# Substitutions in a nanobody against a DUF4437 domain-containing protein

The target was a DUF4437 domain-containing protein, possibly one domain of a longer chain. The binder, a 115-residue nanobody, was modelled against a patch of its strands and adjoining loops.

Target sequence: MASRSQDLTPLASKESMTKTGVKITYLWGSLEEGEFRGALLKFPPGVSAALSSKANTLHAVLIKGKIAYQTQSSLKALKPGSYFGSNGLHAHQLSFNDDDESFIYVRSDGEFDIILNPKP

Starting nanobody: QVQLVESGGGLVQAGGSLRLSCAASGFTFSRKLMAWYRQAPGKEREWVAAINPSGSDTKYADSVKGRFTISRDNAKNTVYLQMNSLKPEDTAVYYCYVIANEEYWGQGTQVTVSA

Computed backbone of the complex, before any changes:
């Protein structure tokens, strides 16, 4: 099959492995500040992490798996198709199911990182 | 099989204190966000507090900030809710809550605050 018309160029970024084994694959776009990029994040079962955003705009969609997401006012169960996002500096607190790998797609115009939740 | 078992509820006069405990089993407790909810008679269940896996980040409903403290002991697989300066409005069944593979609720513990 032909590639999507414009952007199959892999970004120069390497997979970023946290202590939990989270993989980040950049799918399209640019890592220049203020430009959009899309990434697929793959989380192993049973991990907990913060998705730390410095982006003006970050949107994320849960593609596969079940996760717990801490809002300002509740702890929410997210399922495939659920989304969350932020504008400006924000840390998204997540914990992942014990059964299977989870996938999150992220679109942002700025830097984000995956920070391992500390051990007790 | 996931279990959440609350304890520590009871009758207390306004201004008093109670400490709730929730013993957890059947999942990777030290890696999960934990929360307390409550349900007063005739009202919807409402979120009270939450704590991240390490205990370094806690969040509270506005109605309990400064009075309630959530904490956890990962060696004992237990989450706590210290409730100080209790008011009659805090009267409710308090539930421990986790999202692991699914949502799980404890059976609840009754807290009654008399005027």
């Amino acid at each position: 099959m032909a590639s999507r018309s414009q952007d199959l160029t892999p970004l120069a970024s390497k997979e970023s492995m946290t202590k939990t084994g989270v993989k980040i694959t950049y799918l399209w776009g640019s890592l220049e500040e203020g430009e959009f990029r899309g990434a697929l994040l793959k989380f192993p079962p049973g991990v907990s992490a913060a998705l730390s955003s410095k982006a003006n705009t970050l949107h994320a969609v849960l593609i596969k798996g079940k996760i717990a997401y801490q809002t300002q006012s509740s702890l929410k169960a997210l399922k495939p198709g659920s989304y969350f996002g932020s504008n400006g500096l924000h840390a998204h607190q997540l914990s992942f199911n014990d059964d299977d790998e989870s996938f999150i797609y992220v679109r942002s115009d700025g830097e984000f990182d995956i920070i391992l939740n500390p051990k007790p | 099989q996931v279990q959440l078992v609350e304890s520590g509820g009871g009758l207390v006069q306004a201004g008093g204190s109670l400490r709730l405990s929730c013993a957890a089993s059947g999942f990777t407790f030290s890696r999960k966000l934990m929360a307390w909810y409550r349900q007063a008679p005739g009202k919807e269940r409402e979120w009270v507090a939450a704590i991240n896996p390490s205990g370094s980040d806690t969040k509270y409903a506005d109605s309990v900030k400064g009075r309630f403290t959530i904490s956890r002991d990962n060696a004992k697989n237990t989450v706590y809710l210290q409730m100080n300066s209790l008011k009659p409005e805090d009267t409710a069944v308090y539930y421990c809550y986790v999202i692991a593979n699914e949502e799980y609720w404890g059976q609840g513990t009754q807290v009654t605050v008399s005027a």

Numbering runs sequentially along each chain and follows no antibody scheme. Initially, binder Leu33, Ala35, Tyr97 and Ile99 surrounded target Leu75, whose backbone hydrogen-bonded with binder Tyr37. Target Asp98 met Thr28 and Lys32 of the nanobody's first binding loop, CDR1.

All structures and binding outcomes here were computed, and none was measured. Each variant was built from and compared with the reference, the best design up to that point.

## E103W

Once E103W was made, the binder was predicted to grip the target more loosely than the starting design. Glu103 in CDR3 had rested against target Ala77. Tryptophan offered more nonpolar surface, but no reliable pose emerged to explain the loss.

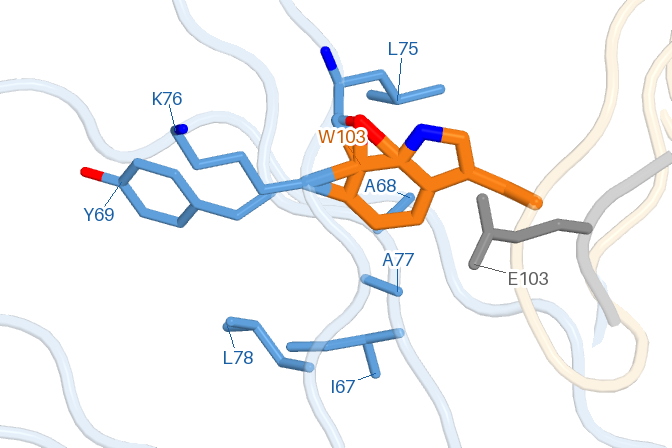
E103W near target Leu75, Lys76 and Ala77, with the old side chain gray, the new one orange and target residues blue. The close-ups each come from a single predicted structure, whose polar contacts are dashed; only those that persist from model to model count as bonds in the text.

## R31L/A35I

Predicted affinity for the R31L/A35I variant went down. Binder Arg31 had hydrogen-bonded to the backbone of target Gly46, and binder Ala35 had touched target Leu75. Leucine cannot make that side-chain bond and isoleucine may have crowded the interface, though the pose was uncertain.

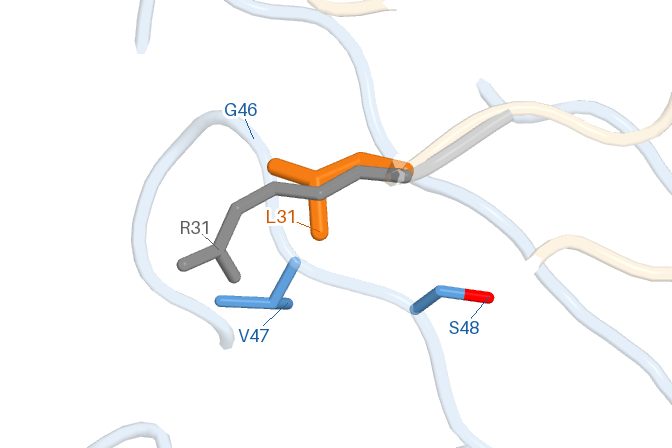
R31L overlaid on the earlier design's pose, near target Gly46, Val47 and Ser48.

## S54K/I99M

The S54K/I99M change seemed to hurt predicted binding. Binder Ser54 had only grazed target Asn117 and Lys119, whereas binder Ile99 had nestled against target Ala68, Leu75, Lys76 and Ala77. Flexible methionine perhaps fitted less well, but the variant could not be placed reliably.

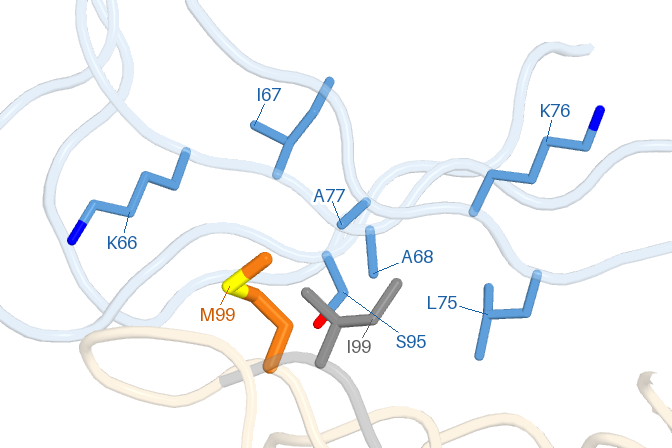
I99M near target Ala68, Leu75, Lys76 and Ala77.

## R31P/E102D

Compared with the reference, the binder carrying R31P/E102D showed a gain in predicted affinity. Binder Pro31 gave up arginine's hydrogen bond but lay against target Gly46 and Val47, while binder Pro53 left target Asn117. Binder Asp102, like the glutamate before it, merely brushed target Lys66. Proline may have stiffened CDR1, although neither substitution was isolated. This variant became the reference.

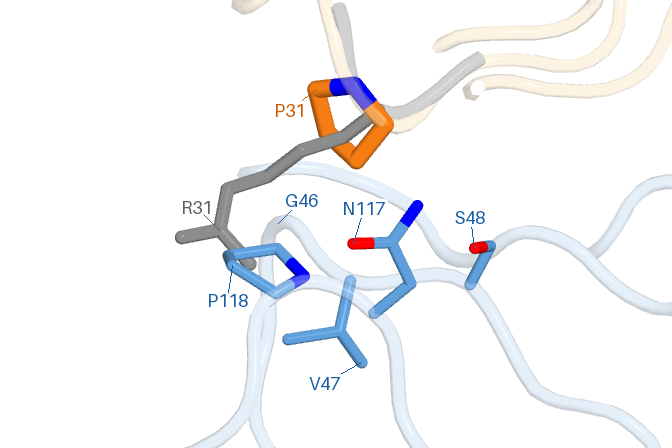
R31P near target Gly46, Val47 and Ser48.

## D57N/Y97P

D57N/Y97P rendered the binder far less potent in predicted binding, with no dependable pose. Binder Asp57 had scarcely reached target Gln93, but binder Tyr97 had pressed on target Leu75. Proline removed that aromatic ring and may also have distorted the backbone entering CDR3.

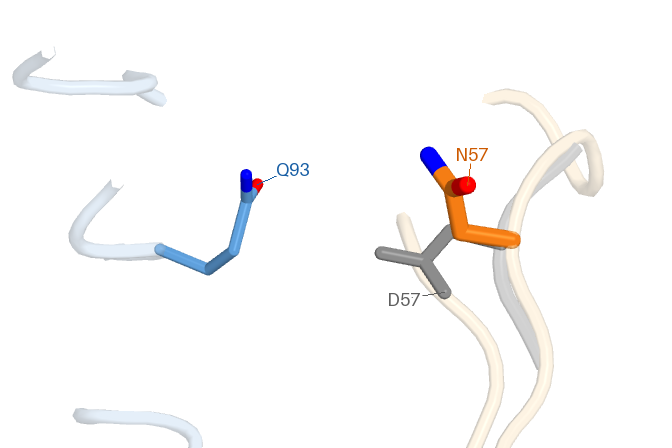
D57N overlaid on the earlier design's pose, near target Gln93.

## K32F/L33S

With K32F/L33S in place, the binder was expected to hold the target much more loosely. Binder Lys32 had formed a salt bridge with target Asp98 and a hydrogen bond to the backbone of target Phe96. Binder Leu33 had covered a patch including target Ala68, Leu75 and Leu94. Losing both charge and nonpolar bulk plausibly explained why no convincing complex emerged.

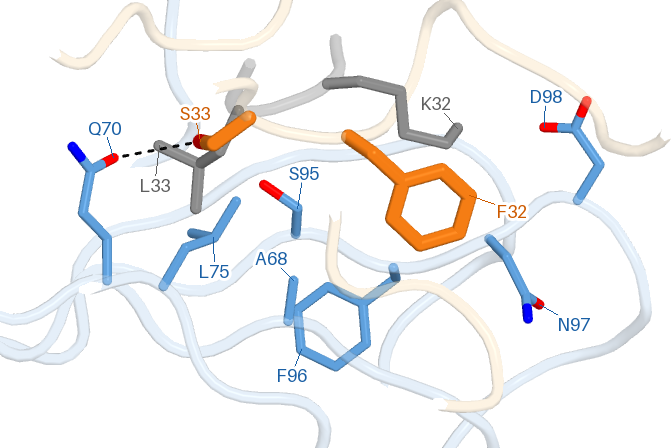
K32F/L33S near target Ala68, Leu75, Phe96 and Asp98.

## I99L

Predicted affinity for the I99L variant rose. Binder residue 99 kept target Ala68 but traded target Leu75, Lys76 and Ala77 for Lys66 and Ile67. Binder Ala100 gained a backbone-to-backbone hydrogen bond with target Asp98 as binder Thr28 lost its bonds there, and binder Pro31 shifted from target Gly46 to Ser48 and Pro118. Leucine branches farther from the backbone than isoleucine, which apparently let CDR3 settle differently. I99L was carried forward.

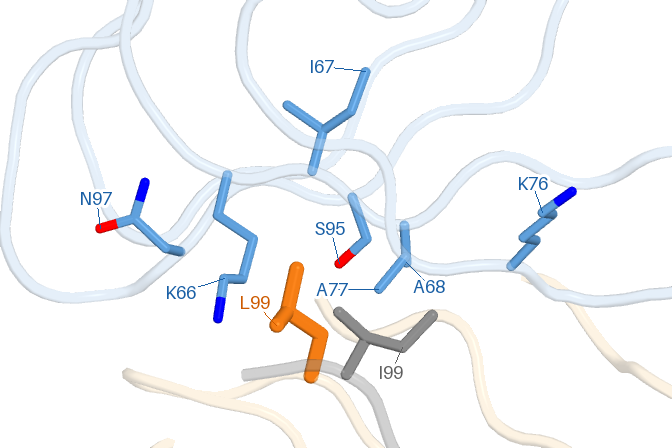
I99L near target Lys66, Ile67 and Ala68.

## Y97L

The Y97L change appeared to hurt modelled binding badly, leaving no trustworthy pose. Binder Tyr97 had leaned on target Leu75. Leucine is nonpolar but shorter and not flat, suggesting that hydrophobicity alone was insufficient here.

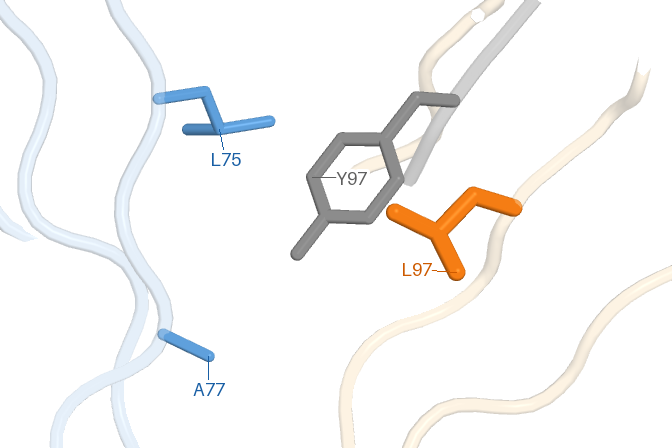
Y97L near target Leu75 and Ala77.

## A50K/A100L

Against the reference, the binder carrying A50K/A100L showed a large loss of predicted affinity. Binder Ala50 had lightly touched target Gln70 and Leu75, and binder Ala100 had bonded through its backbone to target Asp98. Either larger side chain might have lacked room, but the pose was too uncertain to tell.

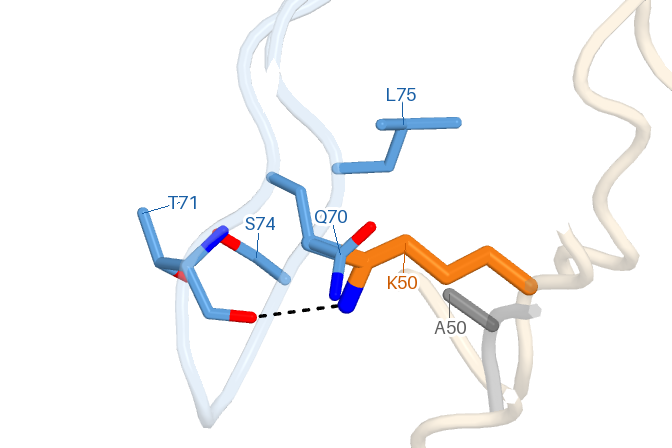
A50K near target Gln70, Ser74 and Leu75.

## D57S/E103D

D57S/E103D made the nanobody a far weaker binder in the predictions, without a reliable pose. Binder Asp57 had skimmed target Gln93, and binder Glu103 had contacted target Ala77. Both side chains became shorter, but these modest contacts did not explain so large a drop.

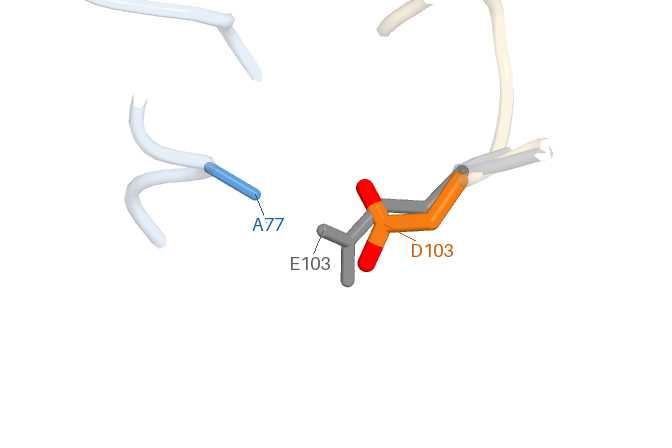
E103D overlaid on the earlier design's pose, near target Ala77.

## K32R

Once K32R was made, the predicted grip loosened. Binder Arg32 kept the salt bridge to target Asp98, touched target Gly46 and hydrogen-bonded to the backbone of target Phe96. The contacts therefore did not account for the preference for lysine.

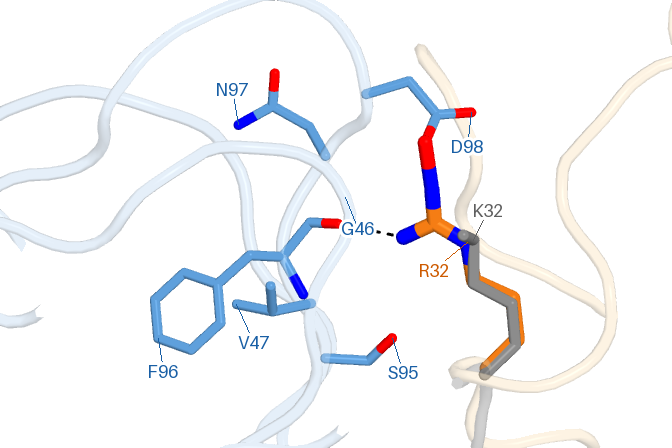
K32R near target Gly46, Phe96 and Asp98.

## A35L/Y97F

Predicted affinity for the A35L/Y97F variant fell sharply, and its placement was unresolved. Both original binder residues had flanked target Leu75. Extra bulk at position 35, loss of the tyrosine hydroxyl, or both could have been responsible.

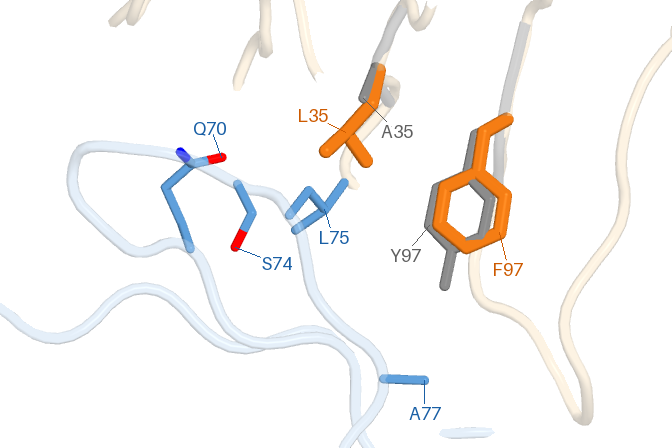
A35L/Y97F overlaid on the earlier design's pose, near target Gln70, Leu75 and Ala77.

## A35G/N101E

The A35G/N101E change seemed to do essentially nothing to predicted binding. Binder Gly35 nearly lost contact with target Leu75, which binder Ala50 now met more closely. Binder Glu101 reached target Asp99 better than asparagine had, but brought its negative charge near target Asp98. Gains and costs may have cancelled, and the reference stayed.

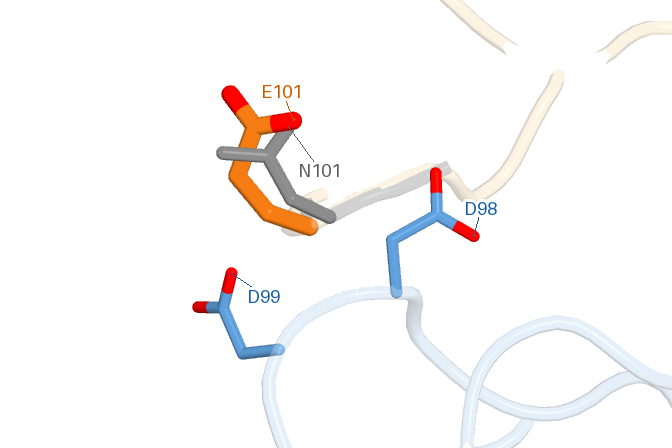
N101E near target Asp98 and Asp99.

## L99W

Relative to the reference, the binder carrying L99W showed a steep loss of computed affinity. Binder Leu99 had fitted against target Lys66, Ile67 and Ala68. Tryptophan was probably too large there, although no firm pose confirmed this.

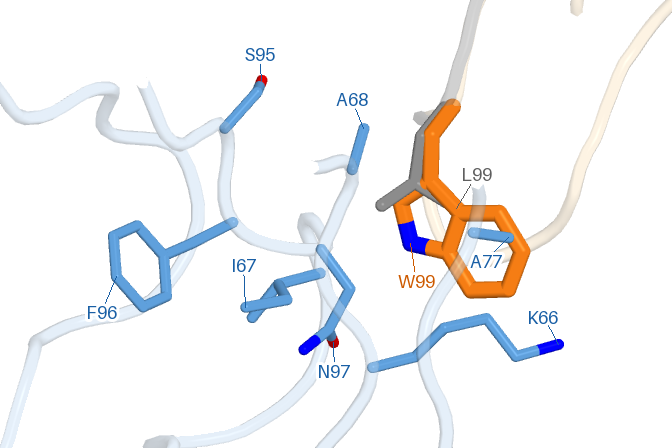
L99W overlaid on the earlier design's pose, near target Lys66, Ile67 and Ala68.

## P31Y/A100V

P31Y/A100V rendered the binder less potent in modelled binding. Binder Tyr31 still touched target Pro118 but lost proline's backbone hydrogen bond to target Ser48. Binder Val100 kept the backbone bond to target Asp98 and added packing there. The contacts did not reveal which substitution was responsible.

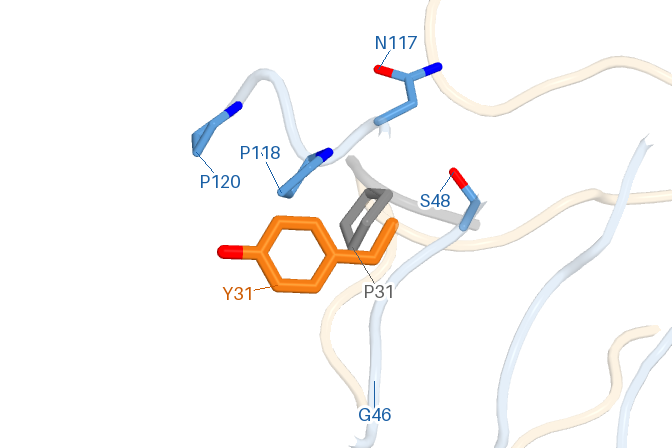
P31Y near target Ser48 and Pro118.

## P31Y/E103W

Once P31Y/E103W was made, the binder was predicted to grip more tightly than the reference. Binder residue 31 moved from target Ser48 and Pro118 to Lys119, while binder Trp103 kept target Ala77 and added Lys66. Aromatic rings can lie along the hydrocarbon part of lysine, which may have suited both sites. Binder Trp47 and Pro53 gained target Leu75 and Pro120, respectively, while binder Leu33 lost some packing.

E103W alone had lowered predicted affinity in the starting design, so its effect probably depended on the accompanying substitutions. Both changes entered the reference.

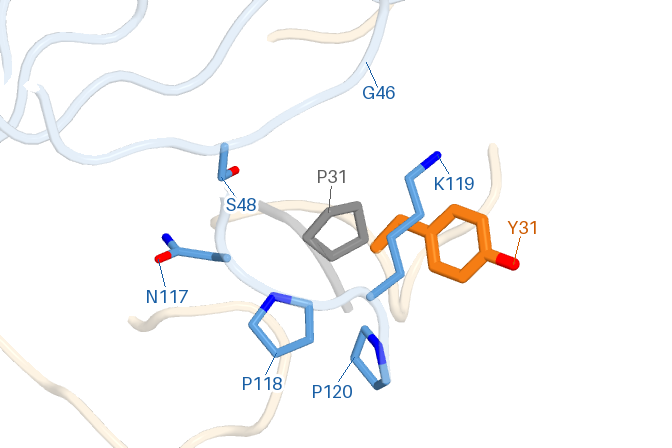
P31Y near target Pro118, Lys119 and Pro120.

## L99V/W103E

Predicted affinity for the L99V/W103E variant dropped steeply. Binder Leu99 had reached from target Lys66, Ile67 and Ala68 to Phe96 and Asn97, whereas valine met only target Ala68 and Ala77. Binder Glu103 lost target Lys66, and target Asp98 bonded to binder Thr28 instead of Ala100. This resembled the starting arrangement, perhaps because valine branches like isoleucine.

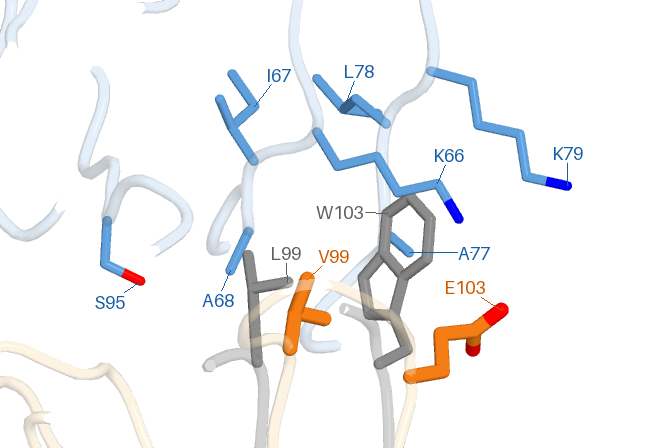
L99V/W103E near target Lys66, Ala68 and Ala77.

## D102G/W103E

The D102G/W103E change seemed to hurt predicted binding greatly. Binder Gly102 lost aspartate's faint contact with target Lys66, and binder Glu103 retained only target Ala77. Packing against target Lys119 and Pro120 also disappeared. Both variants that removed Trp103 fared badly, suggesting that it mattered, but glycine could also have loosened CDR3.

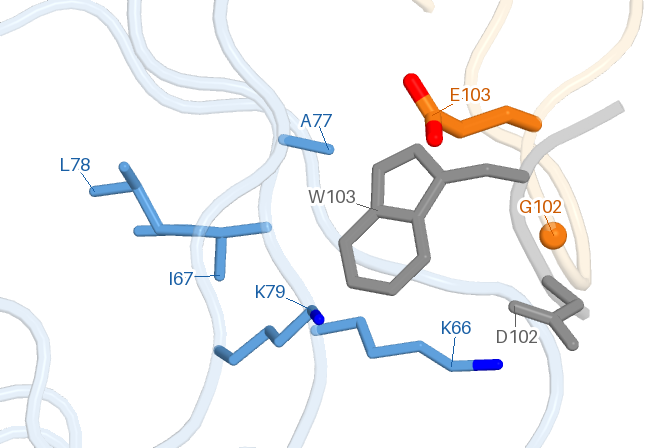
D102G/W103E near target Lys66 and Ala77.

## The resulting design: R31Y/I99L/E102D/E103W

The best design was the reference established by P31Y/E103W. It was predicted to bind far better than the start, with a confidently modelled interface.

Final nanobody: QVQLVESGGGLVQAGGSLRLSCAASGFTFSYKLMAWYRQAPGKEREWVAAINPSGSDTKYADSVKGRFTISRDNAKNTVYLQMNSLKPEDTAVYYCYVLANDWYWGQGTQVTVSA

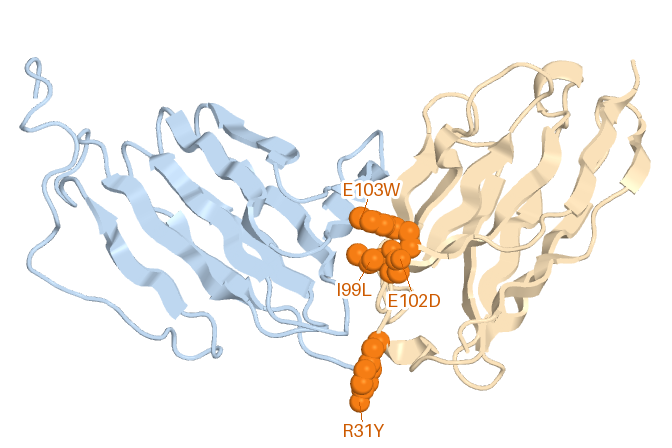
The whole final complex, with the target pale blue, the binder pale orange and side chains differing from the start as orange spheres.

## What this target wants from a binder

The predictions favored a nonpolar and aromatic cradle for target Leu75, built from binder Leu33, Tyr37, Trp47 and Tyr97. At target Asp98, they favored a salt bridge from binder Lys32, preferred over arginine, and a backbone hydrogen bond from binder Ala100. Leucine at binder position 99, lying along target Lys66 to Ala68, gave the only predicted gain traceable to a single substitution. With Leu99 and Asp102 present, the aromatic binder pair Tyr31 and Trp103 was favored, meeting target Lys119 and Lys66, respectively.

In the binder, the predictions argued against replacing Tyr97 or putting tryptophan at position 99. Paired substitutions also cautioned, less specifically, against enlarging Ala35, Ala50 or Ala100, making Leu33 polar, using methionine or valine at position 99, or returning Trp103 to glutamate.